# Reading a nanobody interface on an MqsR family toxin

The most distinctive residue of this site is a cysteine, set in a target helix that also carries a run of acidic side chains. The target is an MqsR family toxin from *Megamonas hypermegale*, the toxin half of a type II toxin-antitoxin system. The binder is a nanobody, a single antibody domain whose three loops (CDR1, CDR2 and CDR3) usually do most of the touching. Every structure and every outcome below comes from a structure prediction model; nothing here was measured in a laboratory.

Target sequence: MSSIDDIEEFLCKVRVLIANNKFRFLKKRKKNMISLALLGLTPEDIPEIIAELRYENYSSGPEDDRDREDKNCIWVFGYQYEEYEIYIKLKITTEELLNISFHIAEYPMKYPHKN

Starting nanobody sequence: DVQLVESGGGLVQAGGSLRLSCAASGFTFRTYLMYWGRQAPGKGREWVSGILGDDDATAYASSVKGRFTISRDNAKNTLYLQMNNLKPEDTALYYCVKSQSASFAQPVRSPSGLYWGQGTQVTVSS

Backbone model:
Amino acid sequence: MSSIDDIEEFLCKVRVLIANNKFRFLKKRKKNMISLALLGLTPEDIPEIIAELRYENYSSGPEDDRDREDKNCIWVFGYQYEEYEIYIKLKITTEELLNISFHIAEYPMKYPHKN
Amino acid sequence: DVQLVESGGGLVQAGGSLRLSCAASGFTFRTYLMYWGRQAPGKGREWVSGILGDDDATAYASSVKGRFTISRDNAKNTLYLQMNNLKPEDTALYYCVKSQSASFAQPVRSPSGLYWGQGTQVTVSS
Repeated sequence: MSSIDDIEEFLCKVRVLIANNKFRFLKKRKKNMISLALLGLTPEDIPEIIAELRYENYSSGPEDDRDREDKNCIWVFGYQYEEYEIYIKLKITTEELLNISFHIAEYPMKYPHKN
Repeated sequence: DVQLVESGGGLVQAGGSLRLSCAASGFTFRTYLMYWGRQAPGKGREWVSGILGDDDATAYASSVKGRFTISRDNAKNTLYLQMNNLKPEDTALYYCVKSQSASFAQPVRSPSGLYWGQGTQVTVSS
């Protein structure tokens, strides 16, 4: 579990990368695109939502990327959008912010720094 | 030893301007991400603006975009925040923060060691 300070530093990097067009969203994941359609959102709406994340939205990370050799790079956030809770998985690479998951949460998420 | 000292706060009328400075020492200033945060009485901390170390890339919170400008002078090891068209809701203790890792470096879980200054008070009267 990361401290509030660690989360705020990560989110600062996230916001700078988004503001400078260094952002990539994994459109090929079906769950992502199905959720966007259900939410009435397009991929172009995602950067604004991610840039608004706060430490209260933190759920977990950093964790290892199981499909890659990368360690301590996966961060998970939750975001309330209308009646839905959105599961957001992020990774900062050497050059960009990668949004791996952006879909309706399948289970209630935990928020260590909310309340 | 890392040290961050904020200055330039004060009392200003709504619509006015202030320029904050953050004097940095004890590290290779040019390579680190720096940002400004603020905290109003009885409220949580709010991120205001960030700037990369090896790149002039910046970002702003939506509440200050178009009014505030972050900059840095690597020759003077100083971070700045130019605040224009100030509003009462901008009233807060403003603090600068040094990142734990260089810009774009892969995040590292830190036990602690993030550095910030004591802050400088900005009070905007209506």

Residues are numbered sequentially along each chain, not by an antibody scheme. The distinctive cysteine is the target's Cys12. Around it, the same stretch of target offers acids (Asp5, Asp6, Glu8, Glu9), bases (Lys13, Arg15) and nonpolar side chains (Phe10, Val16, Leu17). A second surface, with Trp75, Ile92 and the loop residues Thr93 to Glu96, lies within reach of CDR3.

In the starting model, the binder's Leu33, Tyr35 and Trp47 pack against Cys12, while its framework Arg45 forms salt bridges with Asp5 and Glu8. CDR3 covers much of the rest. Each design below is compared with the incumbent, the best design so far, and the starting nanobody is the first incumbent.

## 1. p.Ala105Thr

The first design makes one change in CDR3, p.Ala105Thr, and ranks worse than the incumbent. Ala105 gives a backbone hydrogen bond to the target's Lys13. Thr105 loses that bond and packs on Thr93 and Thr94 instead. One possible reading is that, in this context, the new packing does not repay the lost bond. The starting nanobody remains the incumbent.

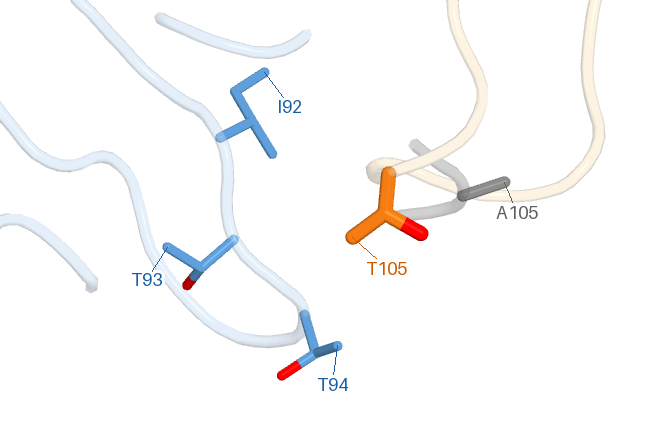
Close-up of p.Ala105Thr, with the old side chain in gray, the new one in orange and the target's Ile92, Thr93 and Thr94 in blue. Throughout, dashed lines are the polar contacts of just the one model drawn; the discussion ignores those that don't recur across predictions.

## 2. p.Asp55Gly/p.Ser99Leu/p.Ala105Thr

Three changes arrive together here, p.Asp55Gly in CDR2 with p.Ser99Leu and p.Ala105Thr in CDR3, and the design ranks better than the incumbent. Asp55 had a salt bridge with the target's Lys22, and Gly55 has no steady contact. Ser99 touched only Glu9, whereas Leu99 packs on Glu9, Cys12 and Lys13. Thr105 again trades its Lys13 bond for packing on Thr93 and Thr94. Nearby, Ser101 gains hydrogen bonds to Glu9 through both its backbone and its side chain.

The larger nonpolar surface of Leu99 is a plausible source of the gain, though no single change is isolated. All three are carried forward.

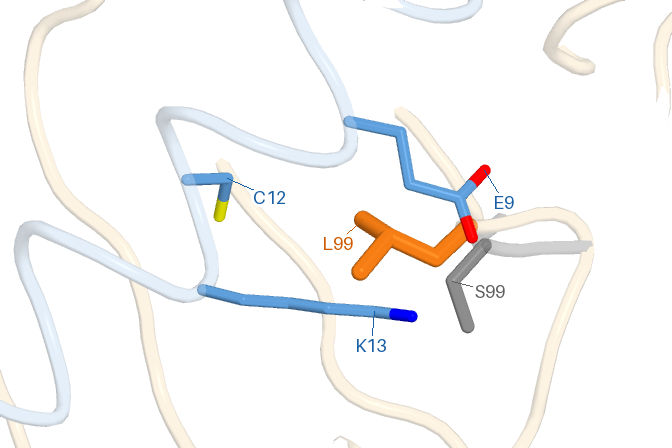
Close-up of p.Ser99Leu with the target's Glu9, Cys12 and Lys13.

## 3. p.Ser103Gln/p.Phe104Trp/p.Leu114Phe

This design changes three CDR3 positions, p.Ser103Gln, p.Phe104Trp and p.Leu114Phe, and it ranks lower than the incumbent. Gln103 keeps the backbone hydrogen bond to Lys13 that Ser103 made. Trp104 still packs on Lys13 and Leu17, adds Val16, and gains a backbone bond to Lys13. Phe114 holds on to Asp5 but gives up Leu114's packing on Glu9 and its backbone bond to Asp5. Ser101 also loses its side-chain bond to Glu9.

More contact at position 104 therefore does not bring a better rank. The bulk of the new aromatic rings may be poorly accommodated, but the three changes cannot be separated. None is kept.

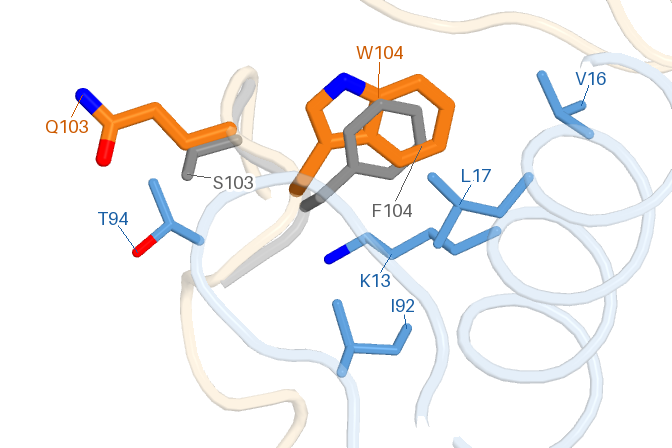
Close-up of p.Phe104Trp and p.Ser103Gln with the target's Lys13, Val16, Leu17, Ile92 and Thr94.

## 4. p.Pro107Thr

With the single CDR3 change p.Pro107Thr, the design is predicted to be neutral, ranking level with the incumbent. Pro107 sits at the edge of the interface, with only a slight touch on the target's Asn72. Thr107 packs on Pro62 and Asn72, and its side chain hydrogen-bonds to the backbone of Asn72. Elsewhere, Val108 loses its packing on Asp6 and Glu9, and Ala59 loses Arg15. The gains at the edge may simply be offset by these losses. The incumbent keeps Pro107.

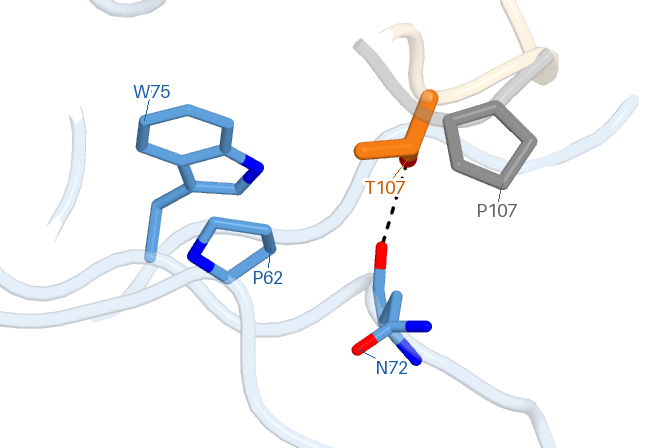
Close-up of p.Pro107Thr with the target's Pro62, Asn72 and Trp75.

## 5. p.Phe104Gln/p.Leu114Ser

Two nonpolar CDR3 residues become polar in p.Phe104Gln/p.Leu114Ser, and the design ranks far worse. Phe104 packs on Lys13 and Leu17; Gln104 makes only glancing contact with Lys22, Ile92 and Thr93. Leu114 packs on Asp5 and Glu9 and has a backbone bond to Asp5, while Ser114 is left with a hydrogen bond to Glu9. Polar side chains probably cannot replace the nonpolar packing lost at these two positions, though how the cost divides between them is unknown. Phe104 and Leu114 stay.

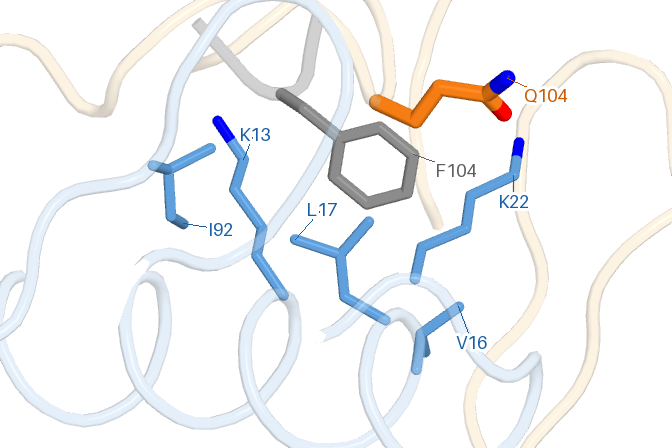
Close-up of p.Phe104Gln with the target's Lys13, Val16, Leu17, Lys22 and Ile92.

## 6. p.Leu99Ser/p.Gln100Glu

The next design alters two neighbors in CDR3, p.Leu99Ser/p.Gln100Glu, and is predicted to be strongly deleterious. In the incumbent, Leu99 packs on Glu9, Cys12 and Lys13, while Gln100 packs on Glu9 and hydrogen-bonds to both Asp6 and Glu9. With the changes, the model no longer settles on a reliable placement, so there are no new contacts to read. Losing the nonpolar side chain at 99 is a likely contributor, and Glu100 would also bring a negative charge towards two target acids. The pair is dropped.

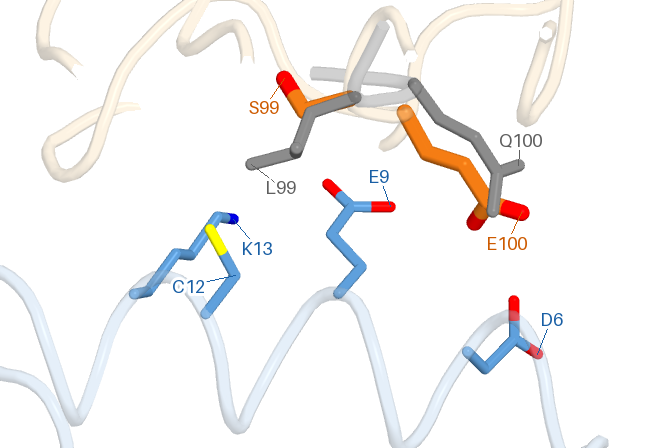
Close-up of p.Gln100Glu and p.Leu99Ser with the target's Asp6, Glu9, Cys12 and Lys13.

## 7. p.Ser103Gly/p.Phe104Leu

Here two adjacent CDR3 residues get smaller, p.Ser103Gly/p.Phe104Leu, and the design ranks higher than the incumbent. Gly103 keeps the backbone bond to Lys13. Leu104 packs on Lys13 and Leu17 as Phe104 did, and reaches Val16 as well. Val108 gains Phe10, and Ser112 gains a backbone bond to Asp6. Against that, Gln100 loses its side-chain bond to Asp6 and its packing on Glu9, and Leu33 loses Val16.

A compact nonpolar side chain at 104 appears to suit this patch, although the glycine may share the credit. Both changes are carried forward.

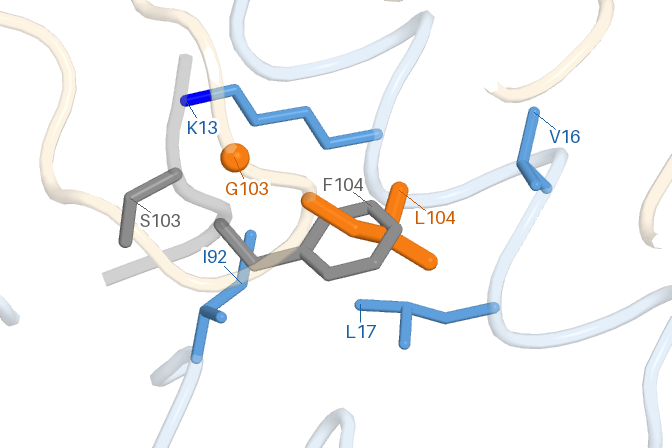
Close-up of p.Phe104Leu and p.Ser103Gly with the target's Lys13, Val16, Leu17 and Ile92.

## 8. p.Leu99Lys/p.Gln100Lys

Positions 99 and 100 both become lysine in p.Leu99Lys/p.Gln100Lys, and the design ranks far lower than the incumbent. Before the changes, Leu99 packs on Glu9, Cys12 and Lys13, and Gln100 gives a backbone bond to Glu9. Afterwards, the model again finds no placement it can trust.

Positive charge might have been expected to suit the acids nearby, yet it does not rescue the pair. What this design shares with p.Leu99Ser/p.Gln100Glu is the loss of Leu99, which is the simpler explanation, if not a proven one. The incumbent is unchanged.

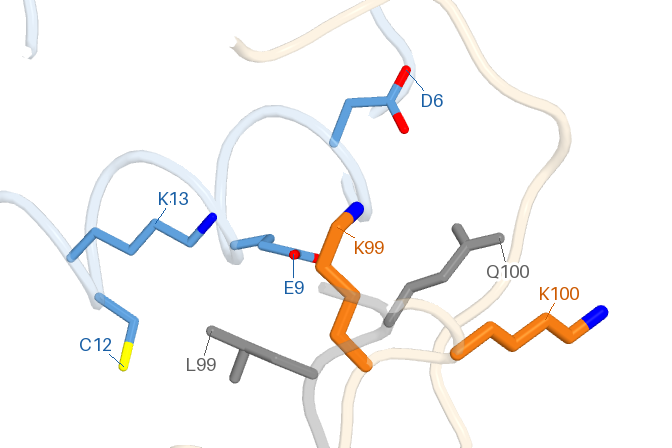
Close-up of p.Leu99Lys and p.Gln100Lys, laid onto the earlier design's pose, with the target's Asp6, Glu9, Cys12 and Lys13.

## 9. p.Ala57Tyr/p.Ser101Glu

This design pairs p.Ala57Tyr in CDR2 with p.Ser101Glu in CDR3, and it ranks far worse. Ala57 packs on the target's Asn20; Tyr57 keeps that and adds Val16 and Lys22. Ser101 bonds to Glu9 through its backbone and to Glu9 and Lys13 through its side chain, but Glu101 retains only the backbone bond. Ser112 loses its backbone bond to Asp6 too. A negative charge near Glu9 is probably unwelcome, though the tyrosine's share of the cost cannot be ruled out. Neither change is kept.

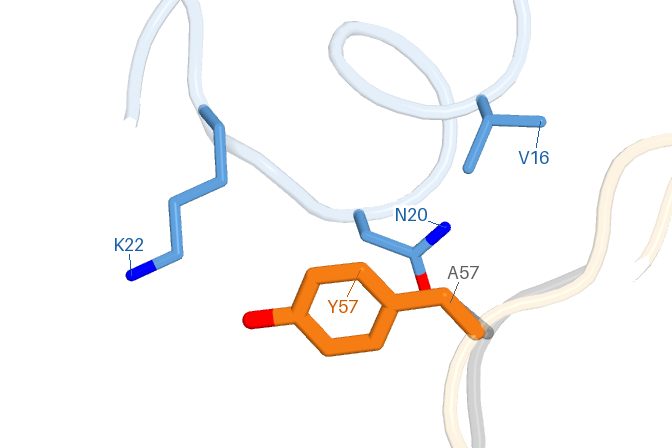
Close-up of p.Ala57Tyr with the target's Val16, Asn20 and Lys22.

## 10. p.Leu52Ser

A lone CDR2 change, p.Leu52Ser, gives a design that is predicted to be beneficial. Leu52 packed on Val16 in the starting model, but in the incumbent it has no lasting contact with the target, and neither does Ser52. The contacts therefore do not explain the improvement. The design does suggest that a nonpolar side chain is not needed here. Ser52 is carried forward.

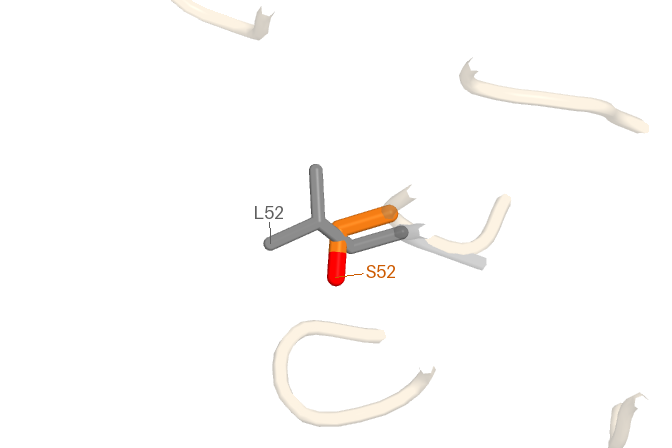
Close-up of p.Leu52Ser, where no target residue is close enough to be drawn.

## 11. p.Arg30Ser/p.Gly103Ser/p.Gln106Tyr

Combining p.Arg30Ser in CDR1 with p.Gly103Ser and p.Gln106Tyr in CDR3 produces a design that ranks worse than the incumbent. Position 30 has no steady target contact before or after. Tyr106 preserves the backbone bond to Lys13 that Gln106 makes. Ser103, however, only grazes Lys13, where Gly103 had a backbone bond, and Ser110 loses its hydrogen bond to Asp6. Those two losses may account for the drop, but the changes remain tangled together. All three are left behind.

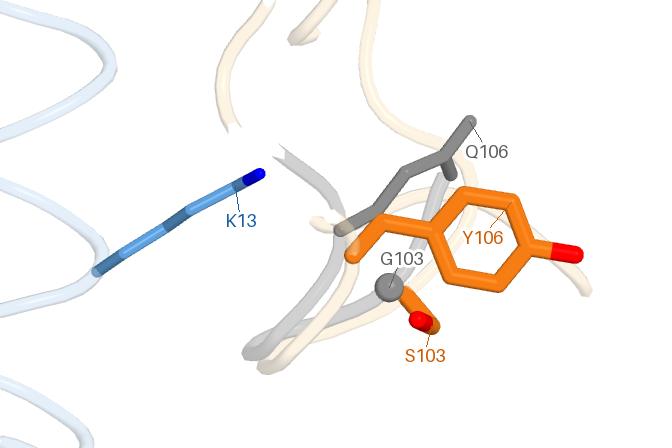
Close-up of p.Gln106Tyr and p.Gly103Ser with the target's Lys13.

## 12. p.Gly103Ser/p.Val108Pro

In p.Gly103Ser/p.Val108Pro, both changes fall in CDR3, and the design ranks lower than the incumbent. Val108 packs on Asp6, Glu9, Phe10 and Trp75, bridging the helix and the neighboring strand; Pro108 has no steady contact at all. Ser103 once more loses the backbone bond to Lys13, and Ser110 loses Asp6. The vanished packing at 108 is a reasonable suspect, with Ser103 possibly adding to the cost. Gly103 and Val108 stay.

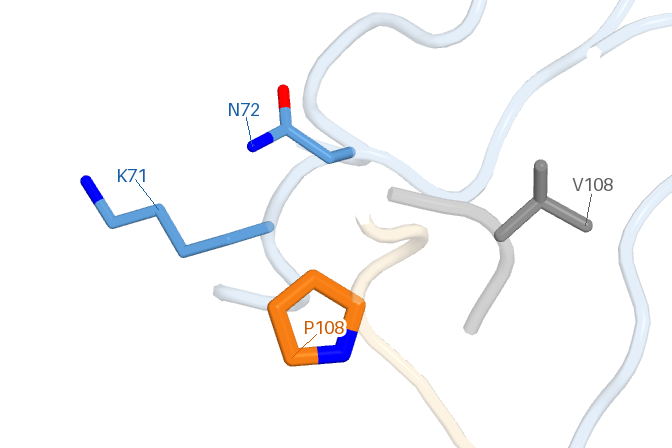
Close-up of p.Val108Pro, with the old binder laid onto the new pose, and the target's Lys71 and Asn72.

## 13. p.Arg30Ser

Taken alone, the CDR1 change p.Arg30Ser is predicted to be neutral. Neither Arg30 nor Ser30 holds a steady contact with the target, which fits the flat result. Tyr35 loses its hydrogen bond to Glu8, apparently without much penalty. The result also makes Ser30 an unlikely culprit in the earlier triple change. The incumbent keeps Arg30.

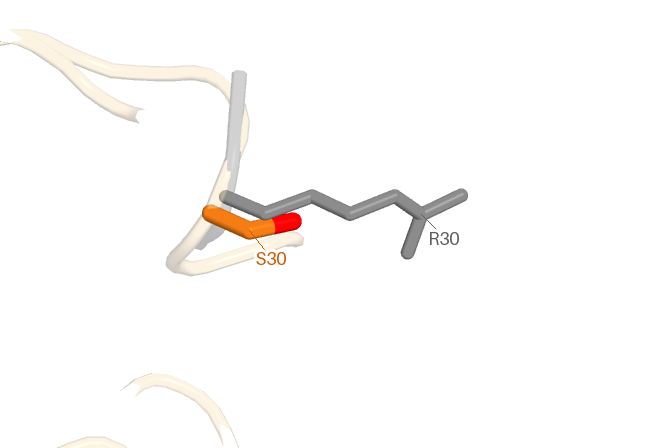
Close-up of p.Arg30Ser, where no target residue is close enough to be drawn.

## 14. p.Ala102Ser

The CDR3 change p.Ala102Ser leaves the design ranking about the same as the incumbent. Although its neighbors are busy, position 102 has no steady target contact with either side chain. Only the Tyr35 bond to Glu8 disappears, as it did with Ser30. A small polar group seems to be tolerated where it has nothing to disrupt. Ala102 is retained.

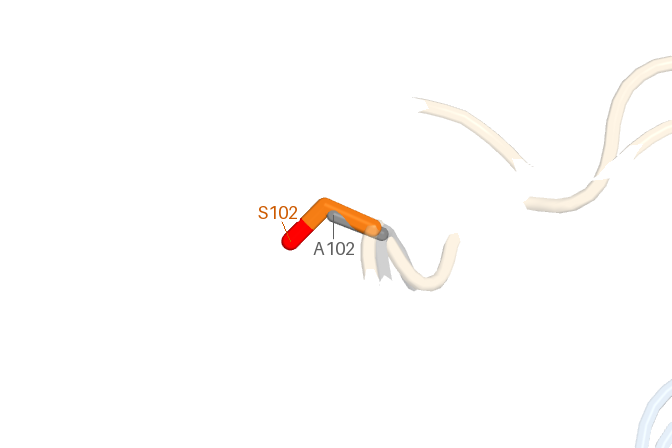
Close-up of p.Ala102Ser, where no target residue is close enough to be drawn.

## 15. p.Asp56Phe/p.Leu114Asn

One CDR2 change and one CDR3 change, p.Asp56Phe/p.Leu114Asn, make a design that is predicted to be deleterious. Position 56 has only a marginal touch on Asn20, whether it is Asp or Phe. Leu114 packs on Asp5 and Glu9, while Asn114 keeps only Asp5. Leu33 gains packing on Cys12, which does not rescue the rank. Swapping a nonpolar side chain for a polar one at 114 is the likelier cost, but Phe56 is not cleared. Both changes are set aside.

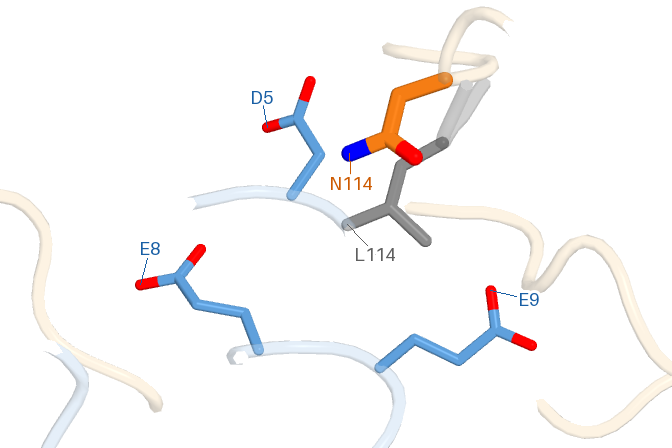
Close-up of p.Leu114Asn with the target's Asp5, Glu8 and Glu9.

## 16. p.Leu99Tyr/p.Thr105His/p.Ser112His

Three CDR3 residues become larger rings in p.Leu99Tyr/p.Thr105His/p.Ser112His, and the design ranks far worse than the incumbent. Tyr99 keeps Glu9 and Cys12 and adds Glu8, including side-chain bonds to the backbone of Glu8 and Glu9, but loses Lys13. His105 keeps Thr94 and Glu95, loses Ile92, and bonds to the backbone of Thr93 rather than Thr94. His112 forfeits both of Ser112's hydrogen bonds to Asp6. The added size may be hard to fit, though the blame cannot be assigned to one ring. The incumbent stands.

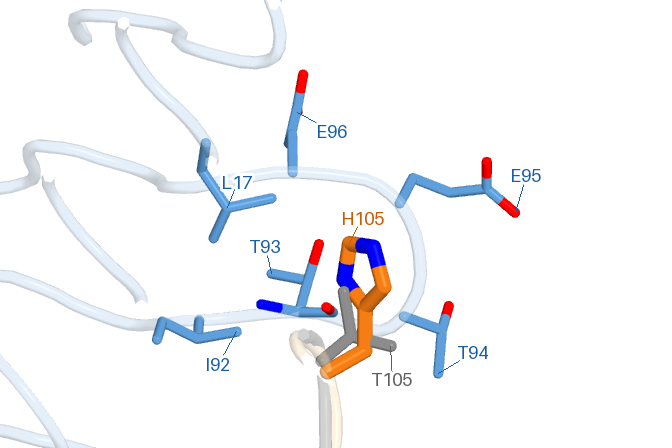
Close-up of p.Thr105His with the target's Leu17, Ile92, Thr93, Thr94, Glu95 and Glu96.

## 17. p.Leu104Ile/p.Ser110Asp

The pair p.Leu104Ile/p.Ser110Asp, both in CDR3, yields a design that ranks far lower than the incumbent. Ile104 keeps Lys13 and Leu17 but loses Val16. Ser110 hydrogen-bonds to Asp6, whereas Asp110 hardly meets it. Thr105 also loses its bond to Thr94 and its packing on Glu95. Placing one acid near another is expected to be unfavorable, and that may be the larger problem, but isoleucine was not tested alone. Neither change is adopted.

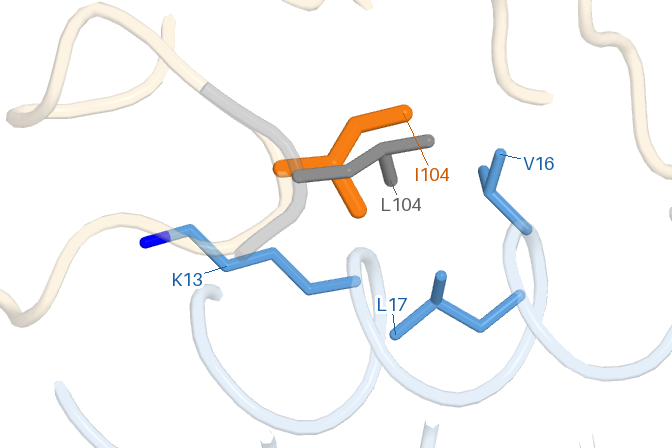
Close-up of p.Leu104Ile with the target's Lys13, Val16 and Leu17.

## The best design

The overall best is the design that took up p.Leu52Ser. Relative to the starting nanobody it carries p.Leu52Ser/p.Asp55Gly/p.Ser99Leu/p.Ser103Gly/p.Phe104Leu/p.Ala105Thr. It ranks far better than the start, and its interface is modelled with confidence.

Final nanobody sequence: DVQLVESGGGLVQAGGSLRLSCAASGFTFRTYLMYWGRQAPGKGREWVSGISGDGDATAYASSVKGRFTISRDNAKNTLYLQMNNLKPEDTALYYCVKLQSAGLTQPVRSPSGLYWGQGTQVTVSS

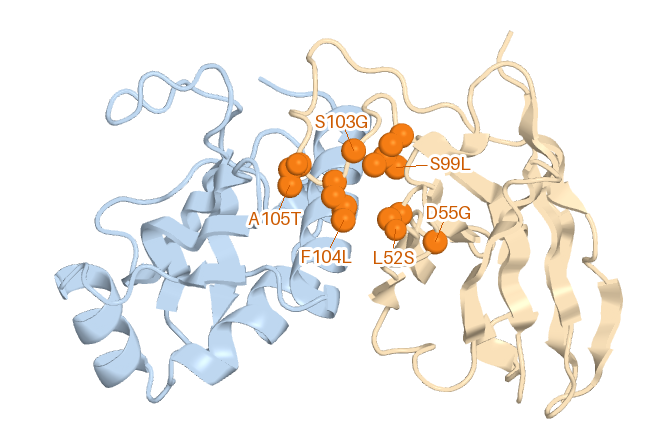
The whole final complex, with the target in pale blue, the binder in pale orange and the side chains that differ from the start as orange spheres.

## What this target wants from a binder

The predictions favor a CDR3 that lays compact nonpolar side chains along the Cys12 helix. Position 99 is the clearest case: leucine reaches Glu9, Cys12 and Lys13, and every design that replaces it with serine, lysine or tyrosine falls far behind, though always with a partner change. Position 104 also favors leucine, which meets Lys13, Val16 and Leu17; tryptophan, glutamine and isoleucine all appear in lower-ranked designs. Valine at 108 and leucine at 114 complete this nonpolar set, again on evidence from combined changes.

Around that core, small residues do the polar work. Ser101, Ser110 and Ser112 hydrogen-bond to the target's acids, and Gly103 offers its backbone to Lys13. Thr105 is more ambiguous: it ranks worse alone in the starting nanobody, yet belongs to the best design. The framework Arg45, with its salt bridges to Asp5 and Glu8, looks well matched by charge, but it was never varied.

The predictions advise against adding acids near Asp6 and Glu9, trading the core leucines for polar or charged groups, and assuming that a larger side chain with more contacts will rank higher. Positions 30, 102 and 107 look tolerant of the single changes tried, and position 52 favors serine for reasons the contacts do not reveal. Whether any of these designs truly binds remains a question for experiment.